# Fitting a nanobody to the side of a helical bundle

The side of a helical bundle poses an awkward chemical problem: a binder has to cover exposed hydrocarbon without stranding the polar groups that border it. On this target, a bacterial four helix bundle protein, leucine, isoleucine, methionine and phenylalanine lie near histidine, lysine and arginine.

Target sequence: MDMVVQIYQLSTAFPNSEIYRLTSQITRAASSVPANIAEGHARGTTKIDFAHFLAIAKGSLMETETFLMLAVRLNNLTPEQANPTLSLITEISKMLTSLRYRILNN

Starting nanobody (VHH): EVQLAESGGGLVEPGGSLRLSCAASGRTSDIVASGWGRQAPGKQRELVATILSVGLTTYVDSVKGRFTISRDNAKNTVYLQMNSLKPEDTAVYYCNAFWIANPEYLATSWGQGTQVTVSS

Backbone model:
């Protein structure tokens, strides 16, 4: 949730010309991360099913990272504005990978 | 096996707050996700908040910004702080744990439920 809030806050700095392209894509990708985690928990039947939803969540997280780096390359954000959120994305990626590994190997 | 005990429900006026607690016992180190579900009269139980063992949290849209899930690992207890309560939040709230039962399967444990009633 904190990552998604940060992405929404950062997107407010985007110029109006980018509002539908970059804002729409990055907020959709970021919101999919918690949505897939919730779906995996709610469906909760097998290790493979839960691991699958965690993998989808990680994919959406990496998509969010790509769009955030693009925003920096387009000068919509400075690296200093983006770096705290990029660091949080890295930590979440490590958490999802660790949890998925534990589920599949136990 | 993971066993769960809820507490903290009650009657509250709209706009009020409650804090639910869920104490876990048994194979608590095998828990991969915990959460809260609720079941309103005549409706199916729905999961409203999740906390993964690694600390990540999620919420359904209807409670975002009002409900906060948290965990105290030393006490094996998961909390749901419910603020700005509305009559539509009236339900039996169930604690939930998703845990590794054996090499192939995850199992789900549910508590007995605690009633939350929001009425004027």
């Amino acid at each position: 949730m904190d990552m998604v809030v940060q992405i929404y806050q950062l997107s407010t700095a985007f110029p109006n010309s980018e509002i539908y392209r970059l804002t729409s894509q990055i907020t959709r990708a970021a919101s999919s991360v918690p949505a897939n985690i919730a779906e995996g928990h709610a469906r909760g039947t097998t290790k493979i099913d839960f691991a699958h939803f965690l993998a989808i969540a990680k994919g959406s997280l990496m998509e969010t990272e790509t769009f955030l780096m693009l925003a920096v390359r387009l000068n919509n954000l400075t690296p200093e504005q983006a770096n705290p959120t990029l660091s949080l994305i890295t930590e979440i990626s490590k958490m999802l990978t660790s949890l998925r590994y534990r589920i599949l190997n136990n | 096996e993971v066993q769960l005990a809820e507490s903290g429900g009650g009657l509250v006026e709209p706009g009020g707050s409650l804090r639910l607690s869920c104490a876990a016992s048994g194979r608590t180190s095998d828990i991969v996700a915990s959460g809260w579900g609720r079941q309103a009269p005549g409706k199916q139980r729905e999961l409203v908040a999740t906390i993964l063992s690694v600390g990540l949290t999620t919420y359904v849209d209807s409670v975002k910004g009002r409900f906060t899930i948290s965990r105290d690992n030393a006490k094996n207890t998961v909390y749901l702080q419910m603020n700005s309560l509305k009559p539509e939040d009236t339900a039996v709230y169930y604690c939930n744990a998703f845990w590794i039962a054996n090499p192939e399967y995850l199992a789900t444990s549910w508590g007995q439920g605690t009633q939350v009633t929001v009425s004027s």

Residues are numbered sequentially along each chain, without an antibody numbering scheme. All the structures and outcomes here come from computation, and none is a laboratory measurement. Each candidate is made from the best design so far and compared with it.

## 1. T57M

The nanobody's T57, in CDR2, only grazes the target's M1. Methionine is predicted to be tolerated, with no gain, so threonine stays. The longer side chain also just brushes M1, apparently adding little buried surface.

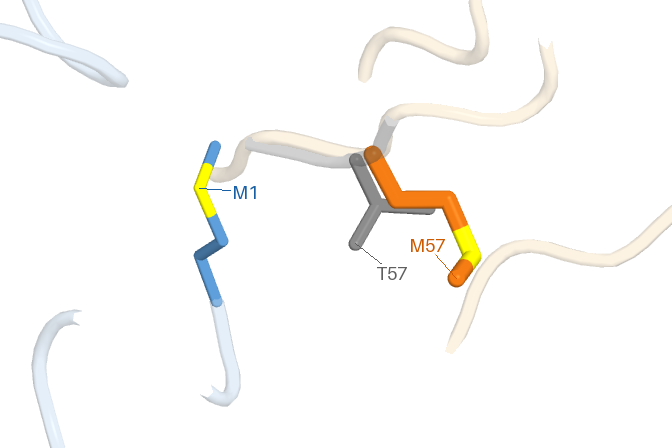
T57M beside target M1, with the old side chain in gray, the new one in orange and target residues in blue. Here and below, any dashes link polar atoms that lie close in one sampled model; the description keeps to bonds found in a majority of the models.

## 2. D30W

In CDR1, D30 makes only glancing contact with the target's R102. With tryptophan the nanobody is predicted to bind more tightly, and this becomes the best design so far. The ring rests against target N106, which may add some packing at the edge of the site.

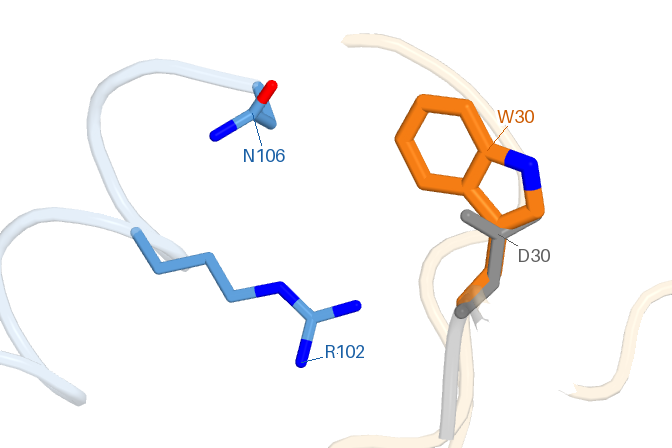
D30W with target R102 and N106.

## 3. T58P

T58 of CDR2 packs against the target's P34 and I37. Proline is predicted to be damaging and is dropped. No reliable pose emerges, but proline lacks both a hydroxyl and a backbone NH, and its ring could distort this stretch of chain.

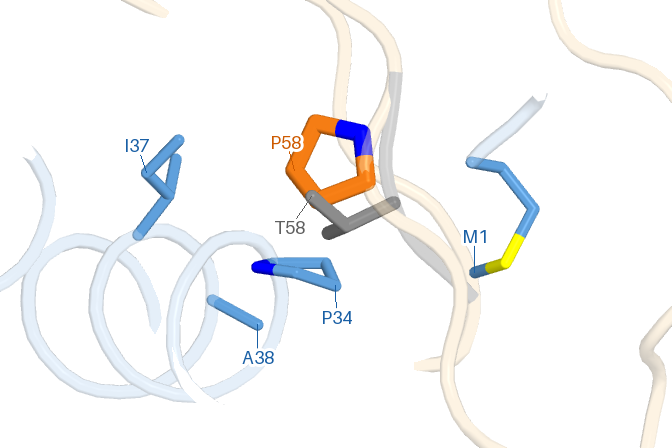
T58P with target M1, P34, I37 and A38.

## 4. S53W

The small CDR2 residue S53 hydrogen-bonds to target R102. Tryptophan is predicted to be severely damaging, so serine remains. The binding mode becomes uncertain. Plausibly, the rigid ring crowds the arginine while removing its oxygen partner.

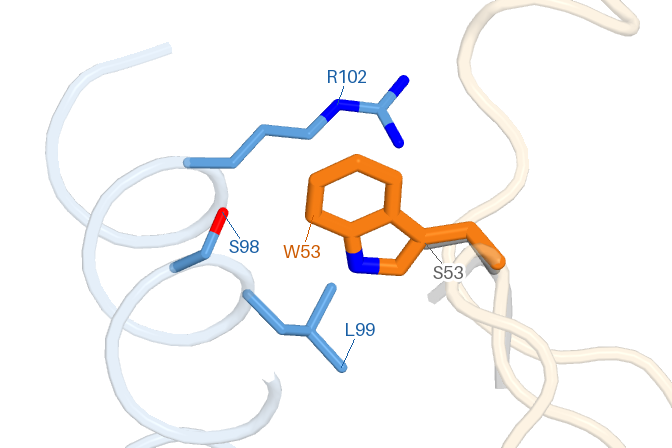
S53W laid onto the earlier design's pose, with target S98, L99 and R102.

## 5. L106F

The nanobody's L106, in CDR3, lies against target T46, K47 and F50. The phenylalanine candidate is predicted to bind more weakly and is set aside. It has no dependable pose to inspect. Since both residues are hydrophobic, the difference probably lies in shape, with a flat ring fitting less well than a branched chain.

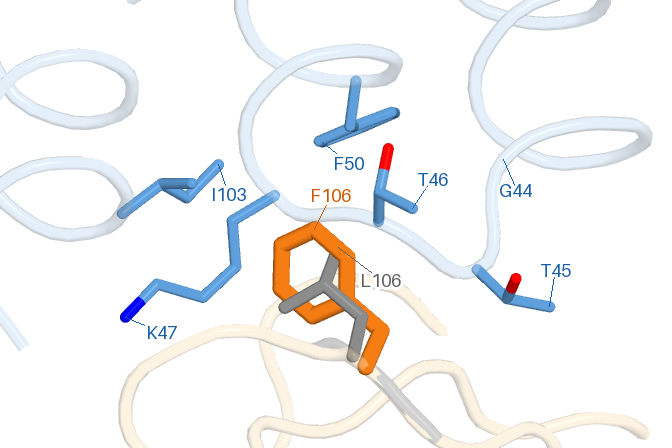
L106F with target T45, T46, K47, F50 and I103.

## 6. T58S

This mutation removes a methyl group from T58, the CDR2 residue lying on target P34 and I37. Predicted binding is about the same, and threonine is retained. Serine hydrogen-bonds to the backbone of P34 and packs on P34 and target A38, which may offset the contact lost with I37. Unlike proline, it keeps a hydroxyl and an ordinary backbone.

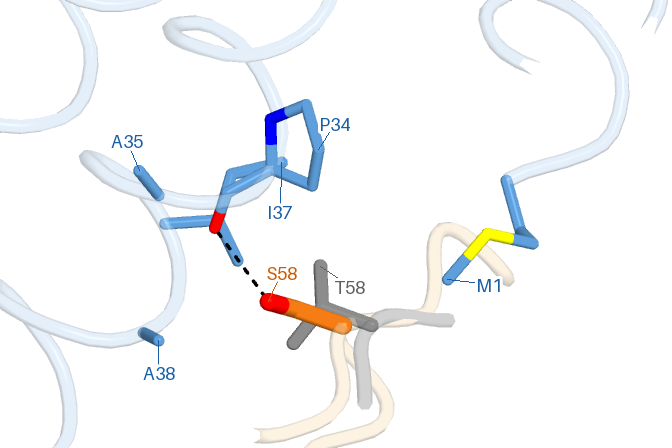
T58S with target P34, A35, I37 and A38.

## 7. L106Q

Glutamine replaces the CDR3 leucine that covers target T46, K47 and F50. Much weaker binding is predicted, and leucine stays. No trustworthy pose is found. An amide is probably a poor partner for F50 and the hydrocarbon stem of K47, so polarity seems to matter here as well as shape.

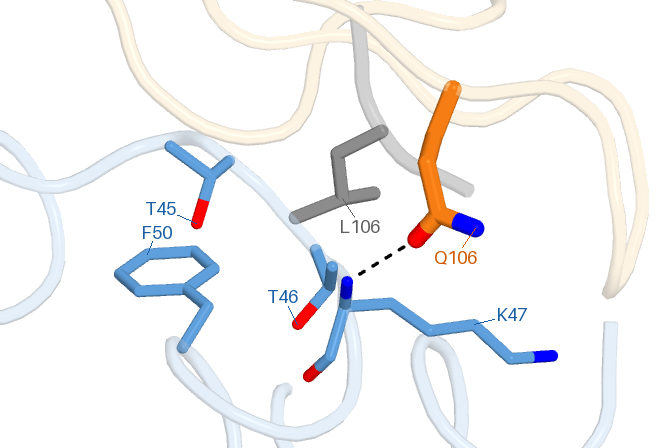
L106Q with target T45, T46, K47 and F50.

## 8. L52V

L52 in CDR2 bridges the target's I37 and L99. Shortening it to valine is predicted to be highly damaging, and the mutation is discarded. The complex has no well-defined pose. Valine is a carbon shorter and branches closer to the backbone, so it may be unable to reach both partners.

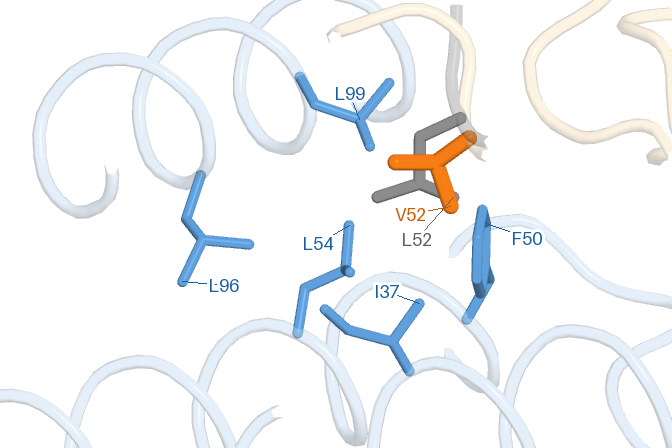
L52V with target I37, F50, L54, L96 and L99.

## 9. F98L

The CDR3 residue F98 sits against target H41, G44 and F50. Leucine is predicted to be strongly advantageous, making this the best design so far. It touches the same target residues, while the nanobody loses I100's packing and N102's backbone hydrogen bond, both with target K47. The contacts alone do not explain the gain, though a smaller side chain may let CDR3 settle with less strain.

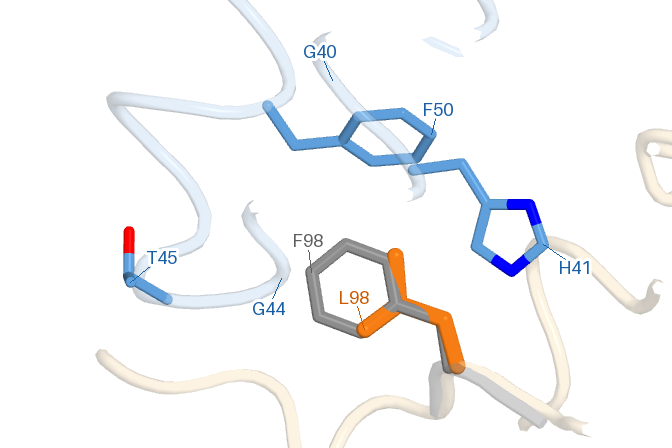
F98L with target G40, H41, G44, T45 and F50.

## 10. S53E

Here glutamate takes the place of S53, the CDR2 hydrogen-bond partner of target R102. It is predicted to be tolerated, without improvement, and is not carried forward. E53 packs on R102 and forms a salt bridge with it, but the backbone of nanobody I31 loses its own hydrogen bond to that arginine. One polar interaction may simply be traded for another.

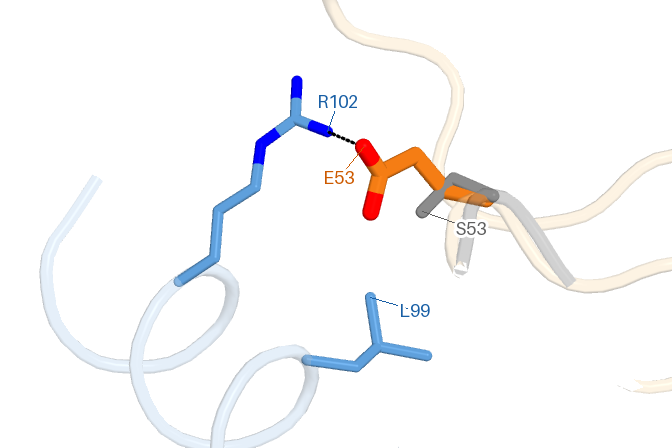
S53E with target L99 and R102.

## 11. V54L

The nanobody's V54, in CDR2, packs on target M95 and L99. With leucine, binding is predicted to be far weaker, so valine is kept. The new side chain touches M95 but not L99, and the nanobody's L56 loses M95. The extra length seems to push a closely fitted loop out of position.

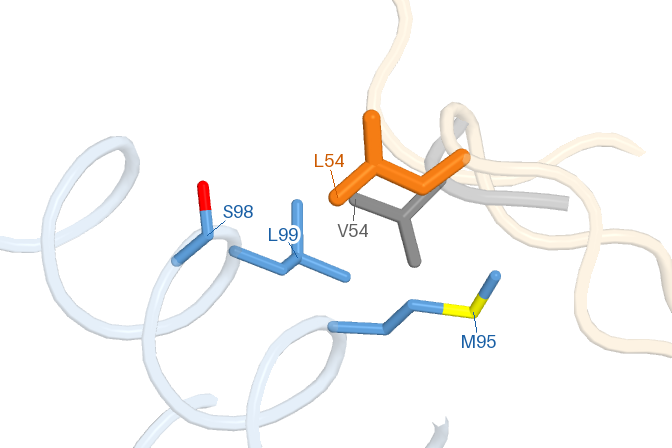
V54L with target M95, S98 and L99.

## 12. N96Y

At the base of CDR3, N96 hydrogen-bonds to the target's H41 and packs against it. Tyrosine is predicted to be very damaging and is rejected. It makes no consistent target contact, and nanobody A33 and T50 also lose their hold on H41. The bulky ring probably disrupts the whole cradle around the histidine.

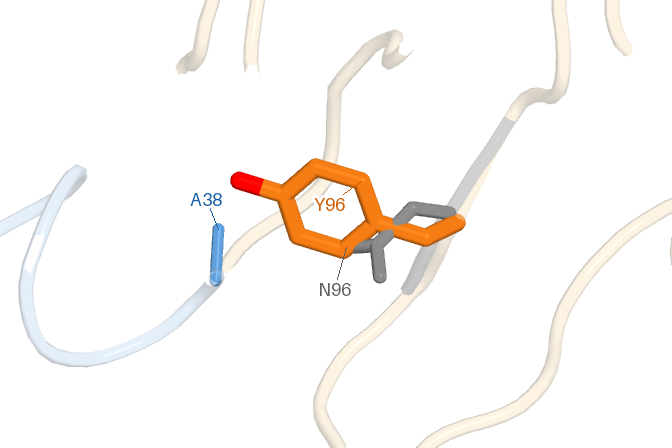
N96Y near target A38, with the old binder laid onto the new pose.

## 13. L56Y

L56 of CDR2 contacts the target's I92, M95 and L96. Tyrosine is predicted to be advantageous, and this candidate takes over as the best design so far. The ring keeps I92 and exchanges the other partners for target P34 and I37. It likely benefits from spanning neighboring helices, and aromatic rings often pack well against proline.

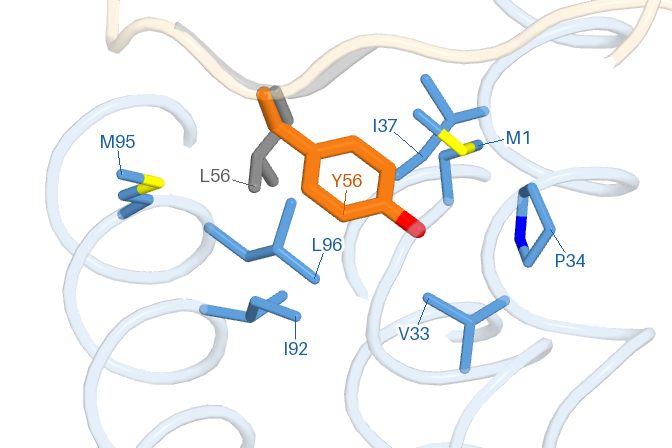
L56Y with target P34, I37, I92, M95 and L96.

## 14. L106W

In the current design, CDR3's L106 packs on target T46, K47 and F50, and its backbone hydrogen-bonds to that of target T45. The tryptophan candidate is predicted to bind far more weakly and goes no further. Its placement is uncertain. Together with phenylalanine and glutamine, it suggests that this spot suits a compact, nonpolar side chain.

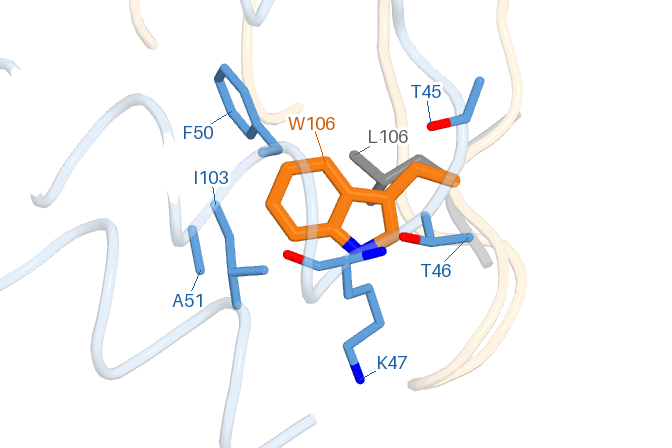
L106W laid onto the earlier design's pose, with target T45, T46, K47, F50 and I103.

## 15. S34R

S34 in CDR1 scarcely reaches the target's H41. Arginine leaves predicted binding essentially unchanged and is not adopted. Despite its length, it has equally little contact with H41, so this side chain probably points away from the main interface.

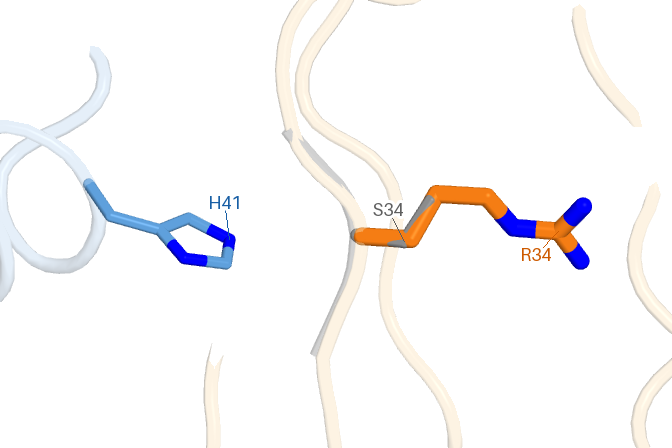
S34R beside target H41.

## 16. Y105K

The CDR3 residue Y105 leans on target T46. Lysine is predicted to be tolerated, though tyrosine stays in the design. K105 merely skims target K47, and the backbone hydrogen bonds from nanobody E104 to K47 and from nanobody L106 to target T45 disappear. The contacts do not explain why these losses cost so little.

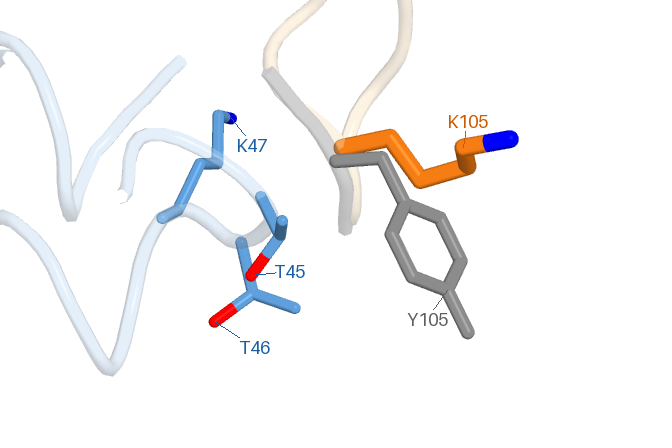
Y105K with target T45, T46 and K47.

## 17. W30D

This mutation restores aspartate at the CDR1 position where W30 rests on target N106. It is predicted to be neutral, so tryptophan remains. D30 again barely meets target R102. The earlier advantage of tryptophan does not reappear with F98L and L56Y present, suggesting that this edge contact matters less once the rest fits better.

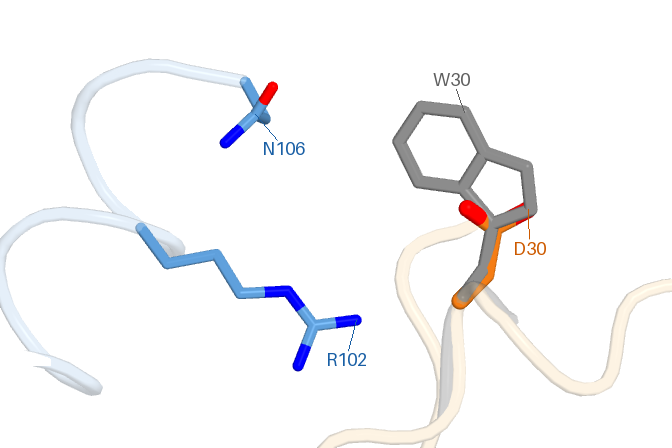
W30D with target R102 and N106.

## 18. V54T

Threonine swaps a methyl for a hydroxyl on V54, the CDR2 residue against target M95 and L99. The predicted damage is large, and valine stays. No convincing pose is obtained. The two residues have nearly the same shape, so the likely cost is placing a hydroxyl against a nonpolar surface. With leucine's result, this implies sensitivity to both size and polarity.

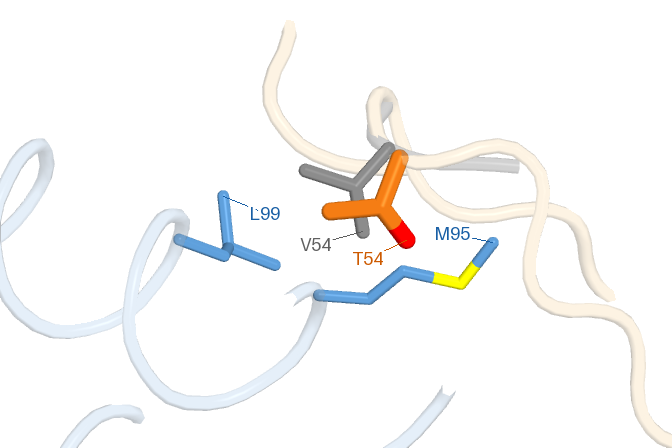
V54T laid onto the earlier design's pose, with target M95 and L99.

## 19. E104D

E104 of CDR3 forms a backbone-to-backbone hydrogen bond with target K47. Aspartate is predicted to be tolerated but no better, and glutamate is retained. The same bond persists, as is reasonable for an interaction that does not use the side chain.

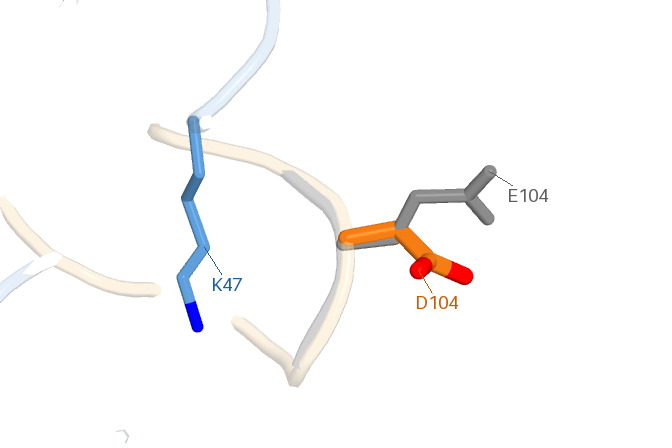
E104D beside target K47.

## What this target wants from a binder

The best design overall is candidate 13, carrying D30W/L56Y/F98L. It is predicted to bind much more tightly than the starting nanobody, with a confidently modelled interface.

Final sequence: EVQLAESGGGLVEPGGSLRLSCAASGRTSWIVASGWGRQAPGKQRELVATILSVGYTTYVDSVKGRFTISRDNAKNTVYLQMNSLKPEDTAVYYCNALWIANPEYLATSWGQGTQVTVSS

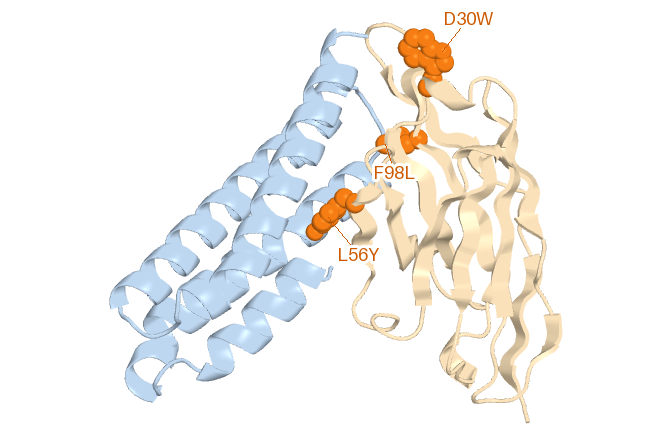
The final complex, with the target in pale blue, the nanobody in pale orange and the side chains that differ from the start as orange spheres.

The predictions favor closely sized hydrophobic side chains at the center of the site. In CDR2, that means L52 against target I37 and L99, and V54 against target M95 and L99. The aromatic Y56 finds room across target P34, I37 and I92. In CDR3, leucine is preferred to phenylalanine at both 98 and 106, each beside target F50.

Among the polar contacts, the predictions favor keeping target H41 cradled by nanobody A33, T50 and N96. Nanobody position 53 accepts serine or glutamate as a partner for target R102, and position 58 accepts threonine or serine. Positions 34, 57, 104 and 105 tolerate the mutations tried, while the benefit of W30 appears to depend on the background.

The changes to avoid, on these predictions, are bulky rings at nanobody positions 53, 96 and 106, polar groups at 54 and 106, shortening 52, lengthening 54, and proline at 58.